Interviewer: The target is a bacterial CSD domain-containing protein: MIKGKVIWFNDQKGYGFIAGDDGHEYFIHHTGIIMPGYRKLEKAQSVEFESEDTPQGKKAFNLSPV

The starting antibody Fv, numbered sequentially along each chain, is: VH: QVQLKQSGAELMKPGASVKISCKATGYTFTDYTMEWVKQRPGHGLEWIGEIYIADGNTNYNEKFKGKATLTADTSSNTAYMQLSSLTSEDSAVYYCARDDSDEYSGIYILAMTFWGQGTSVTVSS VL: DIQLTQSPASLSASVGETVTITCRASGNVRFLLAWYQQKQGKSPQLLVYNANILKDGVPSRFSGSGSGTQYSLKINSLQPEDFGNYYCQHSFGDQLTFGGGTKLELK

In silico complex, binder last:
């Protein structure tokens, strides 16, 4: 699990970006968020997540608030 | 099949207002965002703003706040853009476009995938 | 807001040539970049999304590349139907912007 903070998230389009504590940025789609009410993230919210590398860059999944 | 059909060309006088329609067919209208784009000769494409159809919330390019107003009618699957206080600088072709931002199978689309045919607005001097 | 600068603004080329159009962003757009083709008198059409993914039905002679602030659209072996205008557009953040466009003309 990687820890990080939300850079921004678009509630209506269901995606955003996370600044990982490891210094990398991660794309997050709302389907990768775990928890009731988890389809929304707030700027600067603390999160933990798993990552994968994709042709479009790093992607977060299994993401939850901490 | 997805189609966006816009209302016809408008010839307008300075100071008037005009309302352009964009009727959506072939998909679930409330699942997507509608973008609006301006094109003047010599100025390329310019993003005006977007409306999130499901909740009616809008997000505008700062340059078009007070100029453009975006609305939608979910009973008729139609998005609208109203332009107020028309000047010659508003003479352009205006497009509606569906923004696809959903992700399936690890692939996400963040682009204007389907476009209307355009509506020409001419403001007489 | 992140601005997109396309170059060249216009380009003359012959059928069969290979051309490259560039799009520079004033800030990191994180591969959220699309390319559109607009033929004279027509609506724009999506060619490439997510920097390097071709939309279904787009010929494989088109390709997108880039990351961060630097992106390119390459057209191999130009065909007569490829002449027209090309625009990049980013989707990072709340403000979408288009590049200034590139006019591709038959030499």
């Amino acid at each position: 699990m990687i820890k990080g903070k939300v850079i921004w998230f678009n509630d209506q389009k269901g995606y955003g970006f996370i600044a990982g504590d490891d210094g990398h940025e991660y794309f997050i789609h709302h389907t990768g968020i775990i928890m009731p009410g988890y389809r929304k993230l707030e700027k600067a919210q603390s999160v933990e997540f798993e990552s994968e590398d994709t042709p479009q860059g790093k992607k977060a999944f299994n993401l939850s608030p901490v | 099949q997805v189609q966006l059909k816009q209302s016809g060309a408008e010839l307008m006088k300075p100071g008037a207002s005009v309302k352009i329609s964009c009727k959506a067919t072939g998909y679930t209208f409330t699942d997507y965002t509608m973008e609006w784009v301006k094109q003047r000769p010599g100025h390329g494409l310019e993003w005006i703003g977007e409306i999130y159809i499901a909740d009616g919330n809008t997000n505008y390019n700062e340059k078009f706040k007070g100029k453009a107003t975006l609305t939608a009618d979910t009973s008729s699957n139609t998005a609208y853009m109203q332009l107020s206080s028309l000047t010659s600088e508003d003479s352009a072709v205006y497009y509606c476009a569906r923004d696809d931002s959903d992700e399936y199978s690890g692939i996400y689309i963040l682009a204007m995938t389907f476009w209307g045919q355009g509506t020409s607005v001419t403001v007489s001097s | 807001d992140i601005q997109l600068t396309q170059s060249p603004a216009s380009l003359s080329a012959s059928v069969g040539e290979t051309v490259t159009i560039t799009c520079r962003a004033s800030g990191n757009v994180r591969f959220l970049l699309a390319w559109y083709q607009q033929k004279q008198g027509k609506s724009p059409q999506l060619l490439v999304y997510n920097a390097n993914i071709l939309k279904d039905g787009v010929p494989s002679r088109f390709s997108g590349s880039g990351s961060g602030t630097q992106y390119s659209l390459k057209i191999n072996s130009l065909q007569p139907e490829d002449f027209g205008n090309y625009y990049c557009q980013h989707s990072f953040g709340d403000q979408l912007t288009f590049g200034g466009g590139t006019k591709l003309e038959l030499k």

Designer: Every structure and change in binding here is predicted rather than measured.

Interviewer: What is your verdict on heavy Ser105→Phe, in CDR-H3: a help, a hindrance, or neither?

Designer: A predicted help, so it becomes the working design. Neither side chain keeps contact with the target. Nearby, heavy Ser101, Tyr108 and Leu110 gain packing against target Tyr15, His29 and Phe27 respectively, while light Ser91 loses its backbone hydrogen bond to target Tyr15. The phenylalanine may act indirectly, settling the loop against those rings.

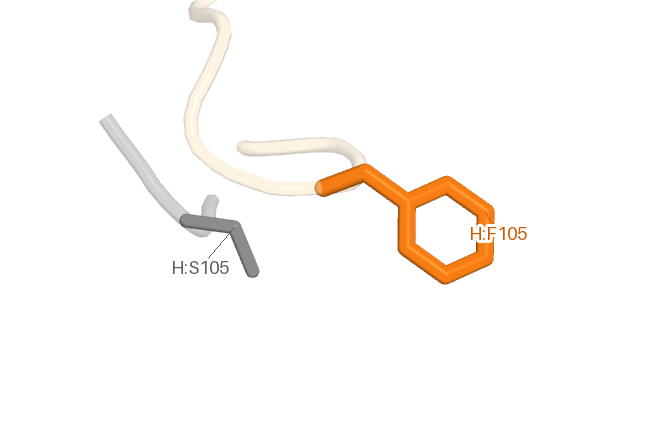
Heavy Ser105→Phe is shown with the old binder laid onto the new pose, old side chain gray and new orange; target residues, blue in close-ups, are too distant to appear. Only one of the repeated predictions is pictured each time, with dashes for its possible hydrogen bonds; the description keeps to bonds found in a majority of the models.

Interviewer: Does light Arg30→Tyr, in CDR-L1, strengthen the hold on the target?

Designer: No, predicted binding gets weaker, so arginine stays. It lies against target Phe17 and forms a salt bridge with target Glu25. Tyrosine touches both but has no positive charge, which probably explains the loss.

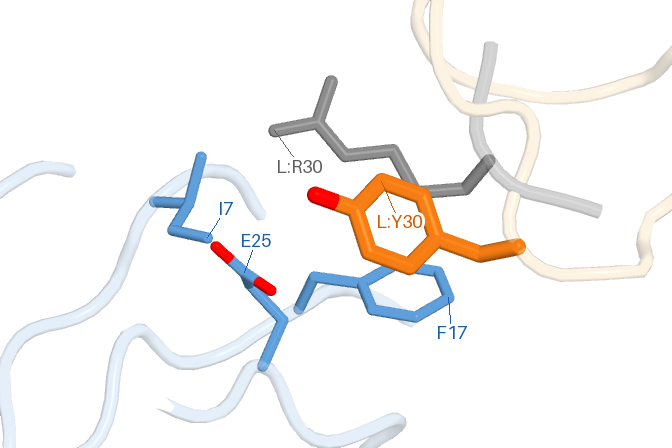
Light Arg30→Tyr is shown with target Ile7, Phe17 and Glu25.

Interviewer: Is complex formation favoured or disfavoured by heavy Thr33→Phe, in CDR-H1?

Designer: Disfavoured in the prediction, and the swap is dropped. Threonine rests against target Lys13, and phenylalanine also reaches target Gln12. Among other shifts, however, heavy Tyr52 loses its packing with target Lys13, and light Leu32 with target Trp8. The ring may crowd its neighbours and disturb the fit.

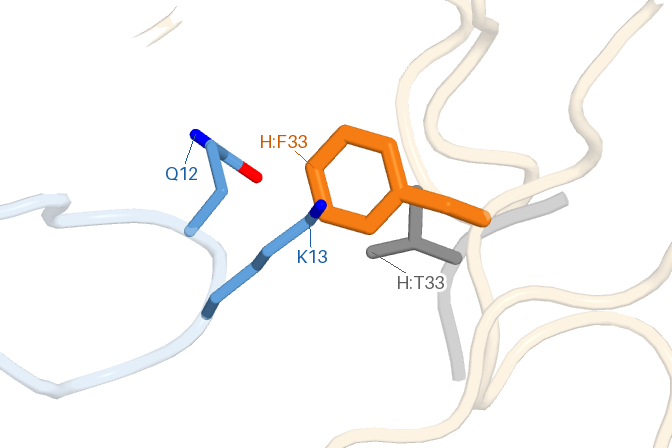
Heavy Thr33→Phe is shown with target Gln12 and Lys13.

Interviewer: What is the expected outcome of heavy Gly106→Tyr, in CDR-H3?

Designer: Diminished binding is expected, so glycine remains. It grazes target Gln56, whereas tyrosine finds no lasting partner. Heavy Ser101 loses its hold on target Tyr15 and the backbone of target Lys13, and light Phe31 trades target Phe17 for Gln56. Perhaps the loop needs glycine's smallness or flexibility.

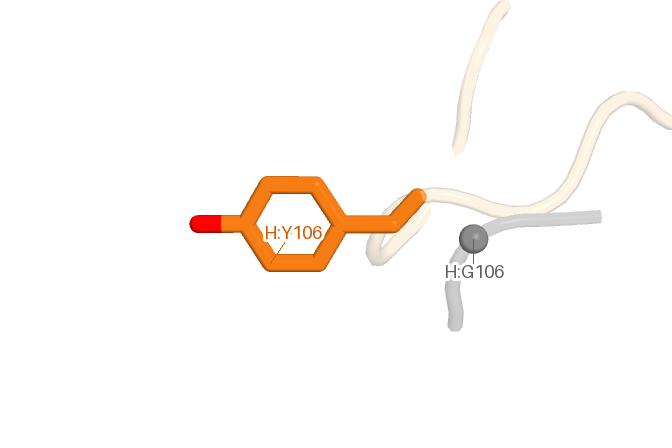
Heavy Gly106→Tyr is shown with no target residue near enough to draw.

Interviewer: Does binding rise after heavy Met112→Ile, in CDR-H3?

Designer: Yes, it is predicted to rise, and the swap joins heavy Phe105 in the working design. Neither methionine nor isoleucine steadily touches the target, but light Asp94 gains packing with target Trp8 and a hydrogen bond to target Asn10. The stiffer, branched side chain may adjust how the heavy and light loops sit together.

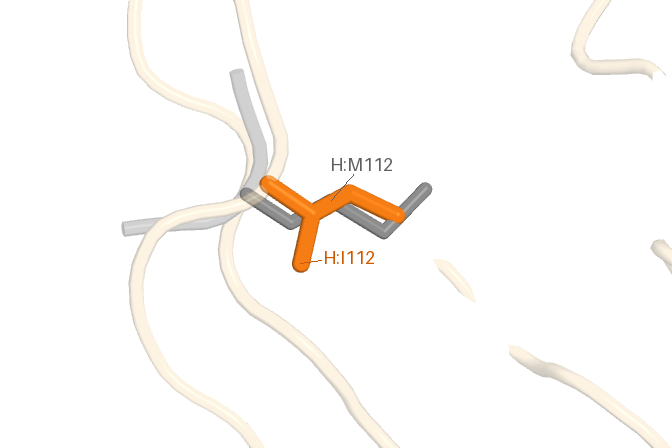
Heavy Met112→Ile is shown with no target residue within drawing range.

Interviewer: Is light Gly93→Ser, in CDR-L3, a help, a hindrance, or neither?

Designer: A predicted hindrance, so it is not kept. Both residues only brush target Trp8, but neighbouring light Asp94 loses its hydrogen bond and packing with that tryptophan. The cost seems to arise there.

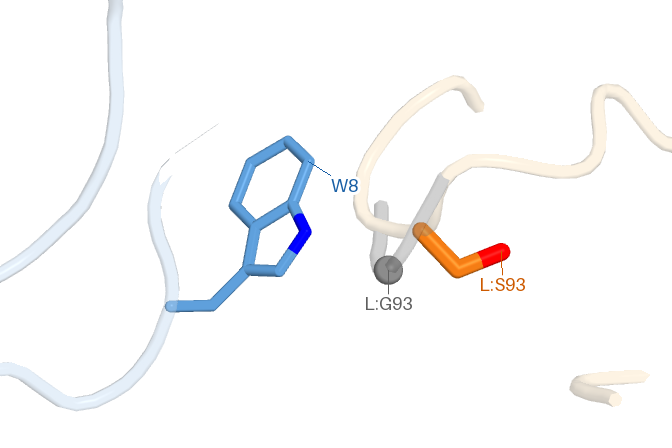
Light Gly93→Ser is shown with target Trp8.

Interviewer: Does light Arg30→Lys strengthen the binder's grip?

Designer: No, computed binding gets much weaker, and arginine stays. Lysine preserves the salt bridge to target Glu25 and the contact with target Phe17, so local contacts hardly explain a drop this large. Elsewhere, CDR-H3 gains contacts while light Asp94 lets go of target Trp8. Taken with the tyrosine result, this suggests the site wants both arginine's charge and its broad, flat end group.

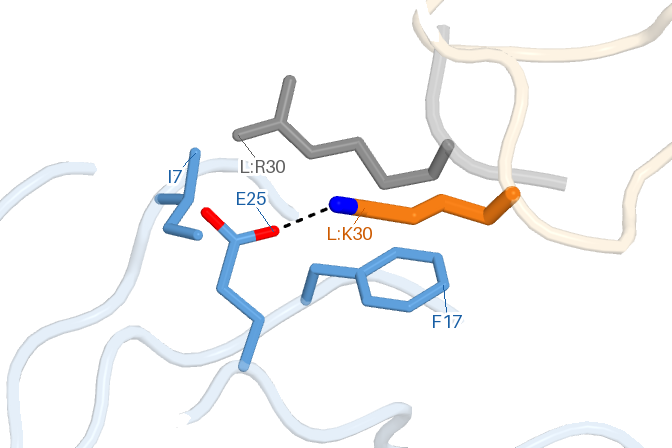
Light Arg30→Lys is shown with target Ile7, Phe17 and Glu25.

Interviewer: Does heavy Glu50→Gln, in CDR-H2, favour or disfavour the complex?

Designer: It strongly disfavours the modelled complex, so glutamate is retained. The salt bridge to target Lys13 dwindles to a glancing touch. Heavy Asp55 also loses its hydrogen bond to target Gln12, and light Asp94 its packing with target Trp8. Glutamine is nearly the same shape but neutral, which points to charge as the thing that matters.

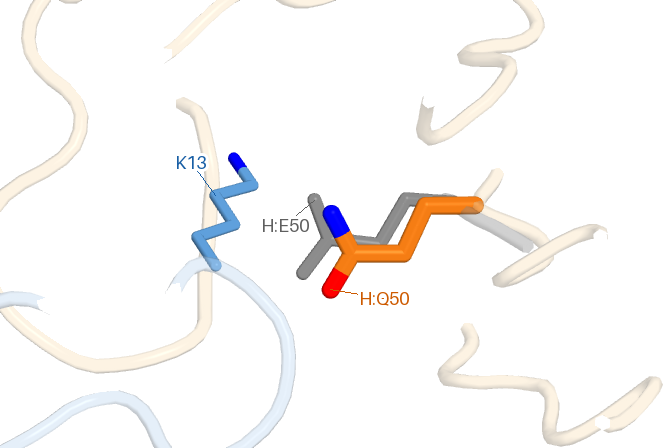
Heavy Glu50→Gln is shown with target Lys13.

Interviewer: What should we expect from light Phe92→Met, in CDR-L3?

Designer: Greatly diminished binding is predicted, and the swap is discarded. Phenylalanine lies against both Trp8 and Phe17 of the target, while methionine keeps only Trp8. Some heavy-chain contacts with target Gln12 and Lys13 disappear too. A flexible chain apparently cannot replace a flat ring spanning these aromatic residues.

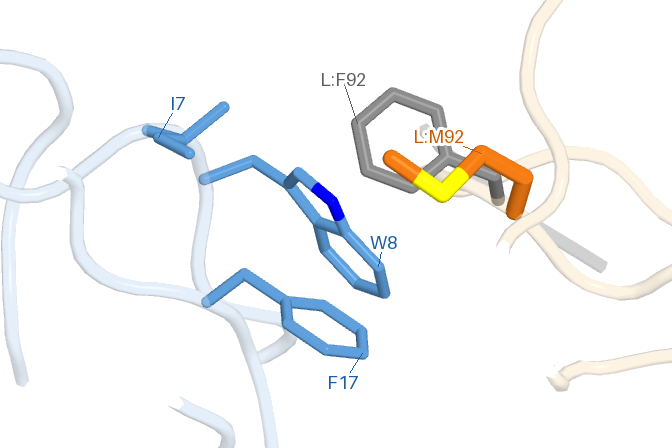
Light Phe92→Met is shown with target Ile7, Trp8 and Phe17.

Interviewer: Tell me whether binding rises after heavy Ile107→Asn, in CDR-H3.

Designer: No, it falls in the prediction, so isoleucine stays. It sits against target Gln56, whereas asparagine makes no stable contact. Light Asn52 picks up a hydrogen bond to that glutamine, but this seems not to repay the lost nonpolar packing.

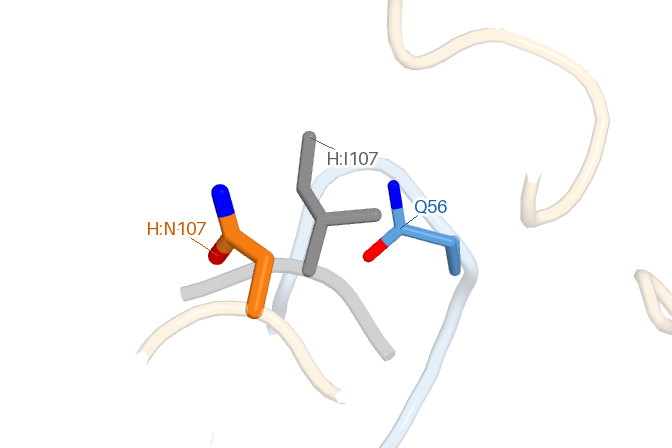
Heavy Ile107→Asn is shown with target Gln56.

Interviewer: Your verdict on light Gly93→Asn: help, hindrance, or neither?

Designer: Neither, really, by prediction, and the working design keeps glycine. Asparagine likewise just skims target Trp8. Since the smaller serine does harm, size alone cannot be the issue. Asparagine may better adopt backbone shapes that suit glycine, though that is conjecture.

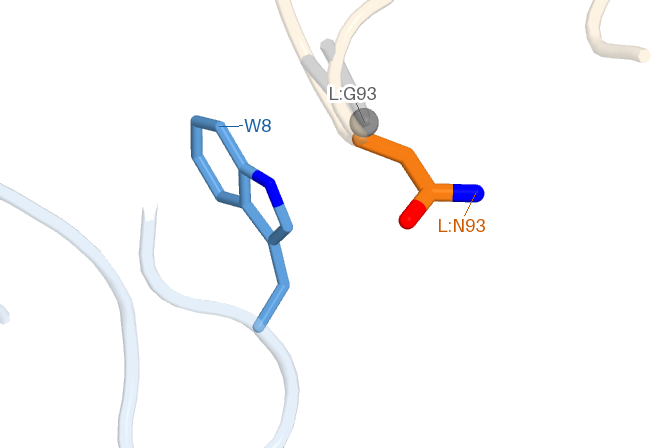
Light Gly93→Asn is shown with target Trp8.

Interviewer: Does light Ser91→Tyr, in CDR-L3, strengthen the hold?

Designer: No, modelled binding gets far weaker, so serine remains. It lightly touches target Trp8 and Tyr15. The tyrosine makes a backbone hydrogen bond to target Tyr15, but light Leu32 and Asp94 both lose their hold on target Trp8. Its bulk probably disrupts the fit around that tryptophan.

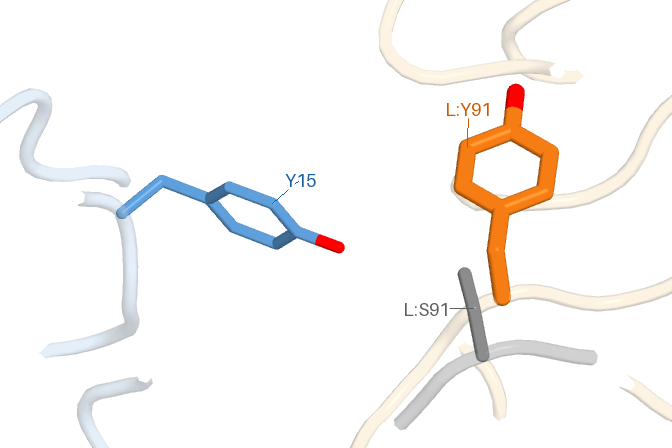
Light Ser91→Tyr is shown with target Tyr15.

Interviewer: Is complex formation favoured or disfavoured by light Phe92→Tyr?

Designer: Predicted to be disfavoured, though less than with methionine, and phenylalanine stays. The ring still meets target Trp8 and Phe17, and tyrosine adds a hydrogen bond to that tryptophan. Yet light Asp94 loses its own bond and packing there, so the added hydroxyl may compete with an existing partner.

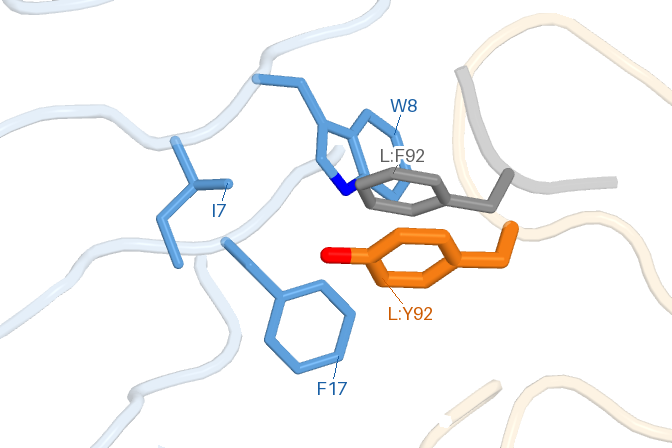
Light Phe92→Tyr is shown with target Ile7, Trp8 and Phe17.

Interviewer: What is the expected outcome of heavy Asp55→Glu, in CDR-H2?

Designer: Roughly unchanged binding is expected, so this step leaves the working design alone. Both acids form a hydrogen bond to target Gln12, and the extra length appears to be tolerated.

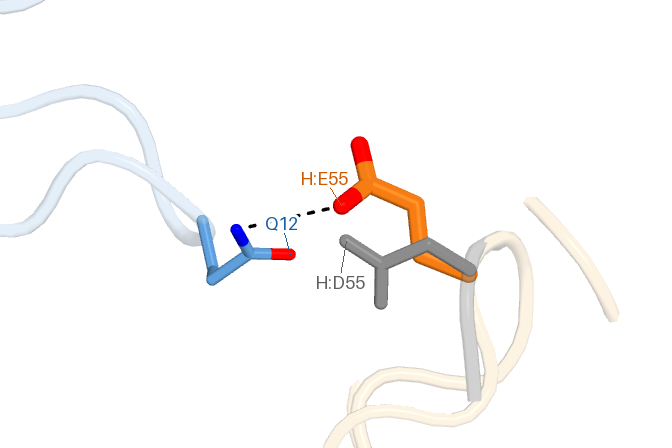
Heavy Asp55→Glu is shown with target Gln12.

Interviewer: Does binding rise after light Ile53→Leu, in CDR-L2?

Designer: No, predicted binding stays about flat, and isoleucine is kept. It rests against target Gln56, which leucine only grazes. The snugness of this particular contact seems to matter little.

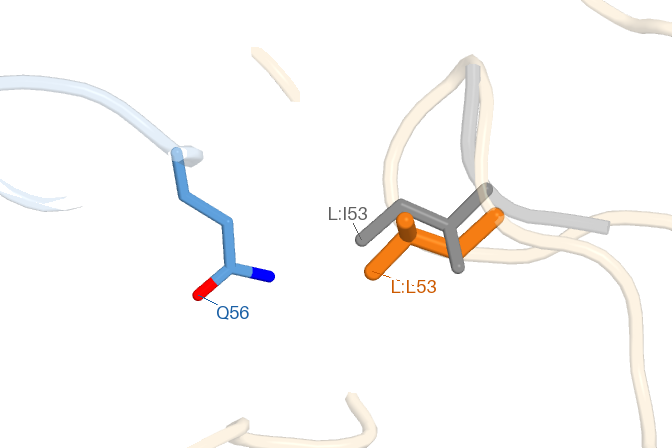
Light Ile53→Leu is shown with target Gln56.

Interviewer: Would you call heavy Asp55→Tyr a help, a hindrance, or neither?

Designer: Neither, as computed, so aspartate stays. Tyrosine gives up the hydrogen bond to target Gln12 and finds no steady replacement. That suggests the bond contributes little overall, as can happen when water serves as an alternative partner.

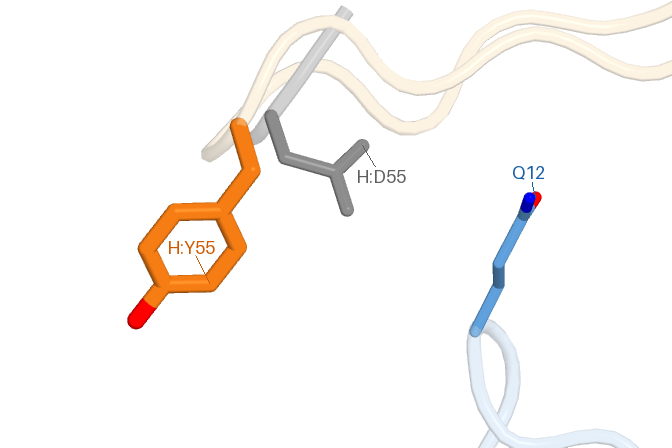
Heavy Asp55→Tyr is shown with target Gln12.

Interviewer: Which design comes out best?

Designer: The one carrying heavy Ser105→Phe and heavy Met112→Ile. It is predicted to bind far better than the start, with a confidently modelled interface. Its sequence is: VH: QVQLKQSGAELMKPGASVKISCKATGYTFTDYTMEWVKQRPGHGLEWIGEIYIADGNTNYNEKFKGKATLTADTSSNTAYMQLSSLTSEDSAVYYCARDDSDEYFGIYILAITFWGQGTSVTVSS VL: DIQLTQSPASLSASVGETVTITCRASGNVRFLLAWYQQKQGKSPQLLVYNANILKDGVPSRFSGSGSGTQYSLKINSLQPEDFGNYYCQHSFGDQLTFGGGTKLELK

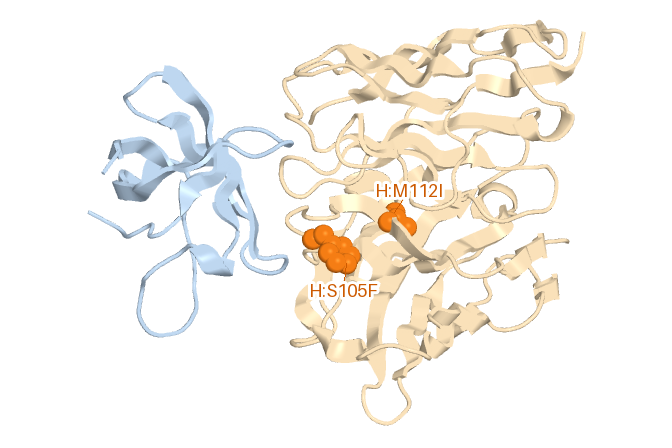
The whole final complex is shown with the target pale blue, the binder pale orange and the side chains that differ from the start as orange spheres.

Interviewer: So what does this target want from a binder?

Designer: The predictions favour negative charge around target Lys13, supplied by heavy Glu35, Glu50 and Asp99, though only heavy Glu50 is tested directly. They also favour aromatic and nonpolar cover for the target's strands: light Phe92 and Leu32 over target Trp8 and Phe17, with light Phe31 and heavy Tyr108 and Leu110 around target Phe27. Among the variants tried, light 92 does best as phenylalanine, light 30 as arginine facing target Glu25, and heavy 107 as isoleucine against target Gln56.

They argue against bulky rings at heavy 33, heavy 106 and light 91, and against swaps that pull light Asp94 off target Trp8, even conservative-looking ones. Heavy 55 and light 53 tolerate the replacements tried. The predicted gains come from phenylalanine at heavy 105 and isoleucine at heavy 112, which make no lasting target contact themselves and appear to help by positioning the residues that do.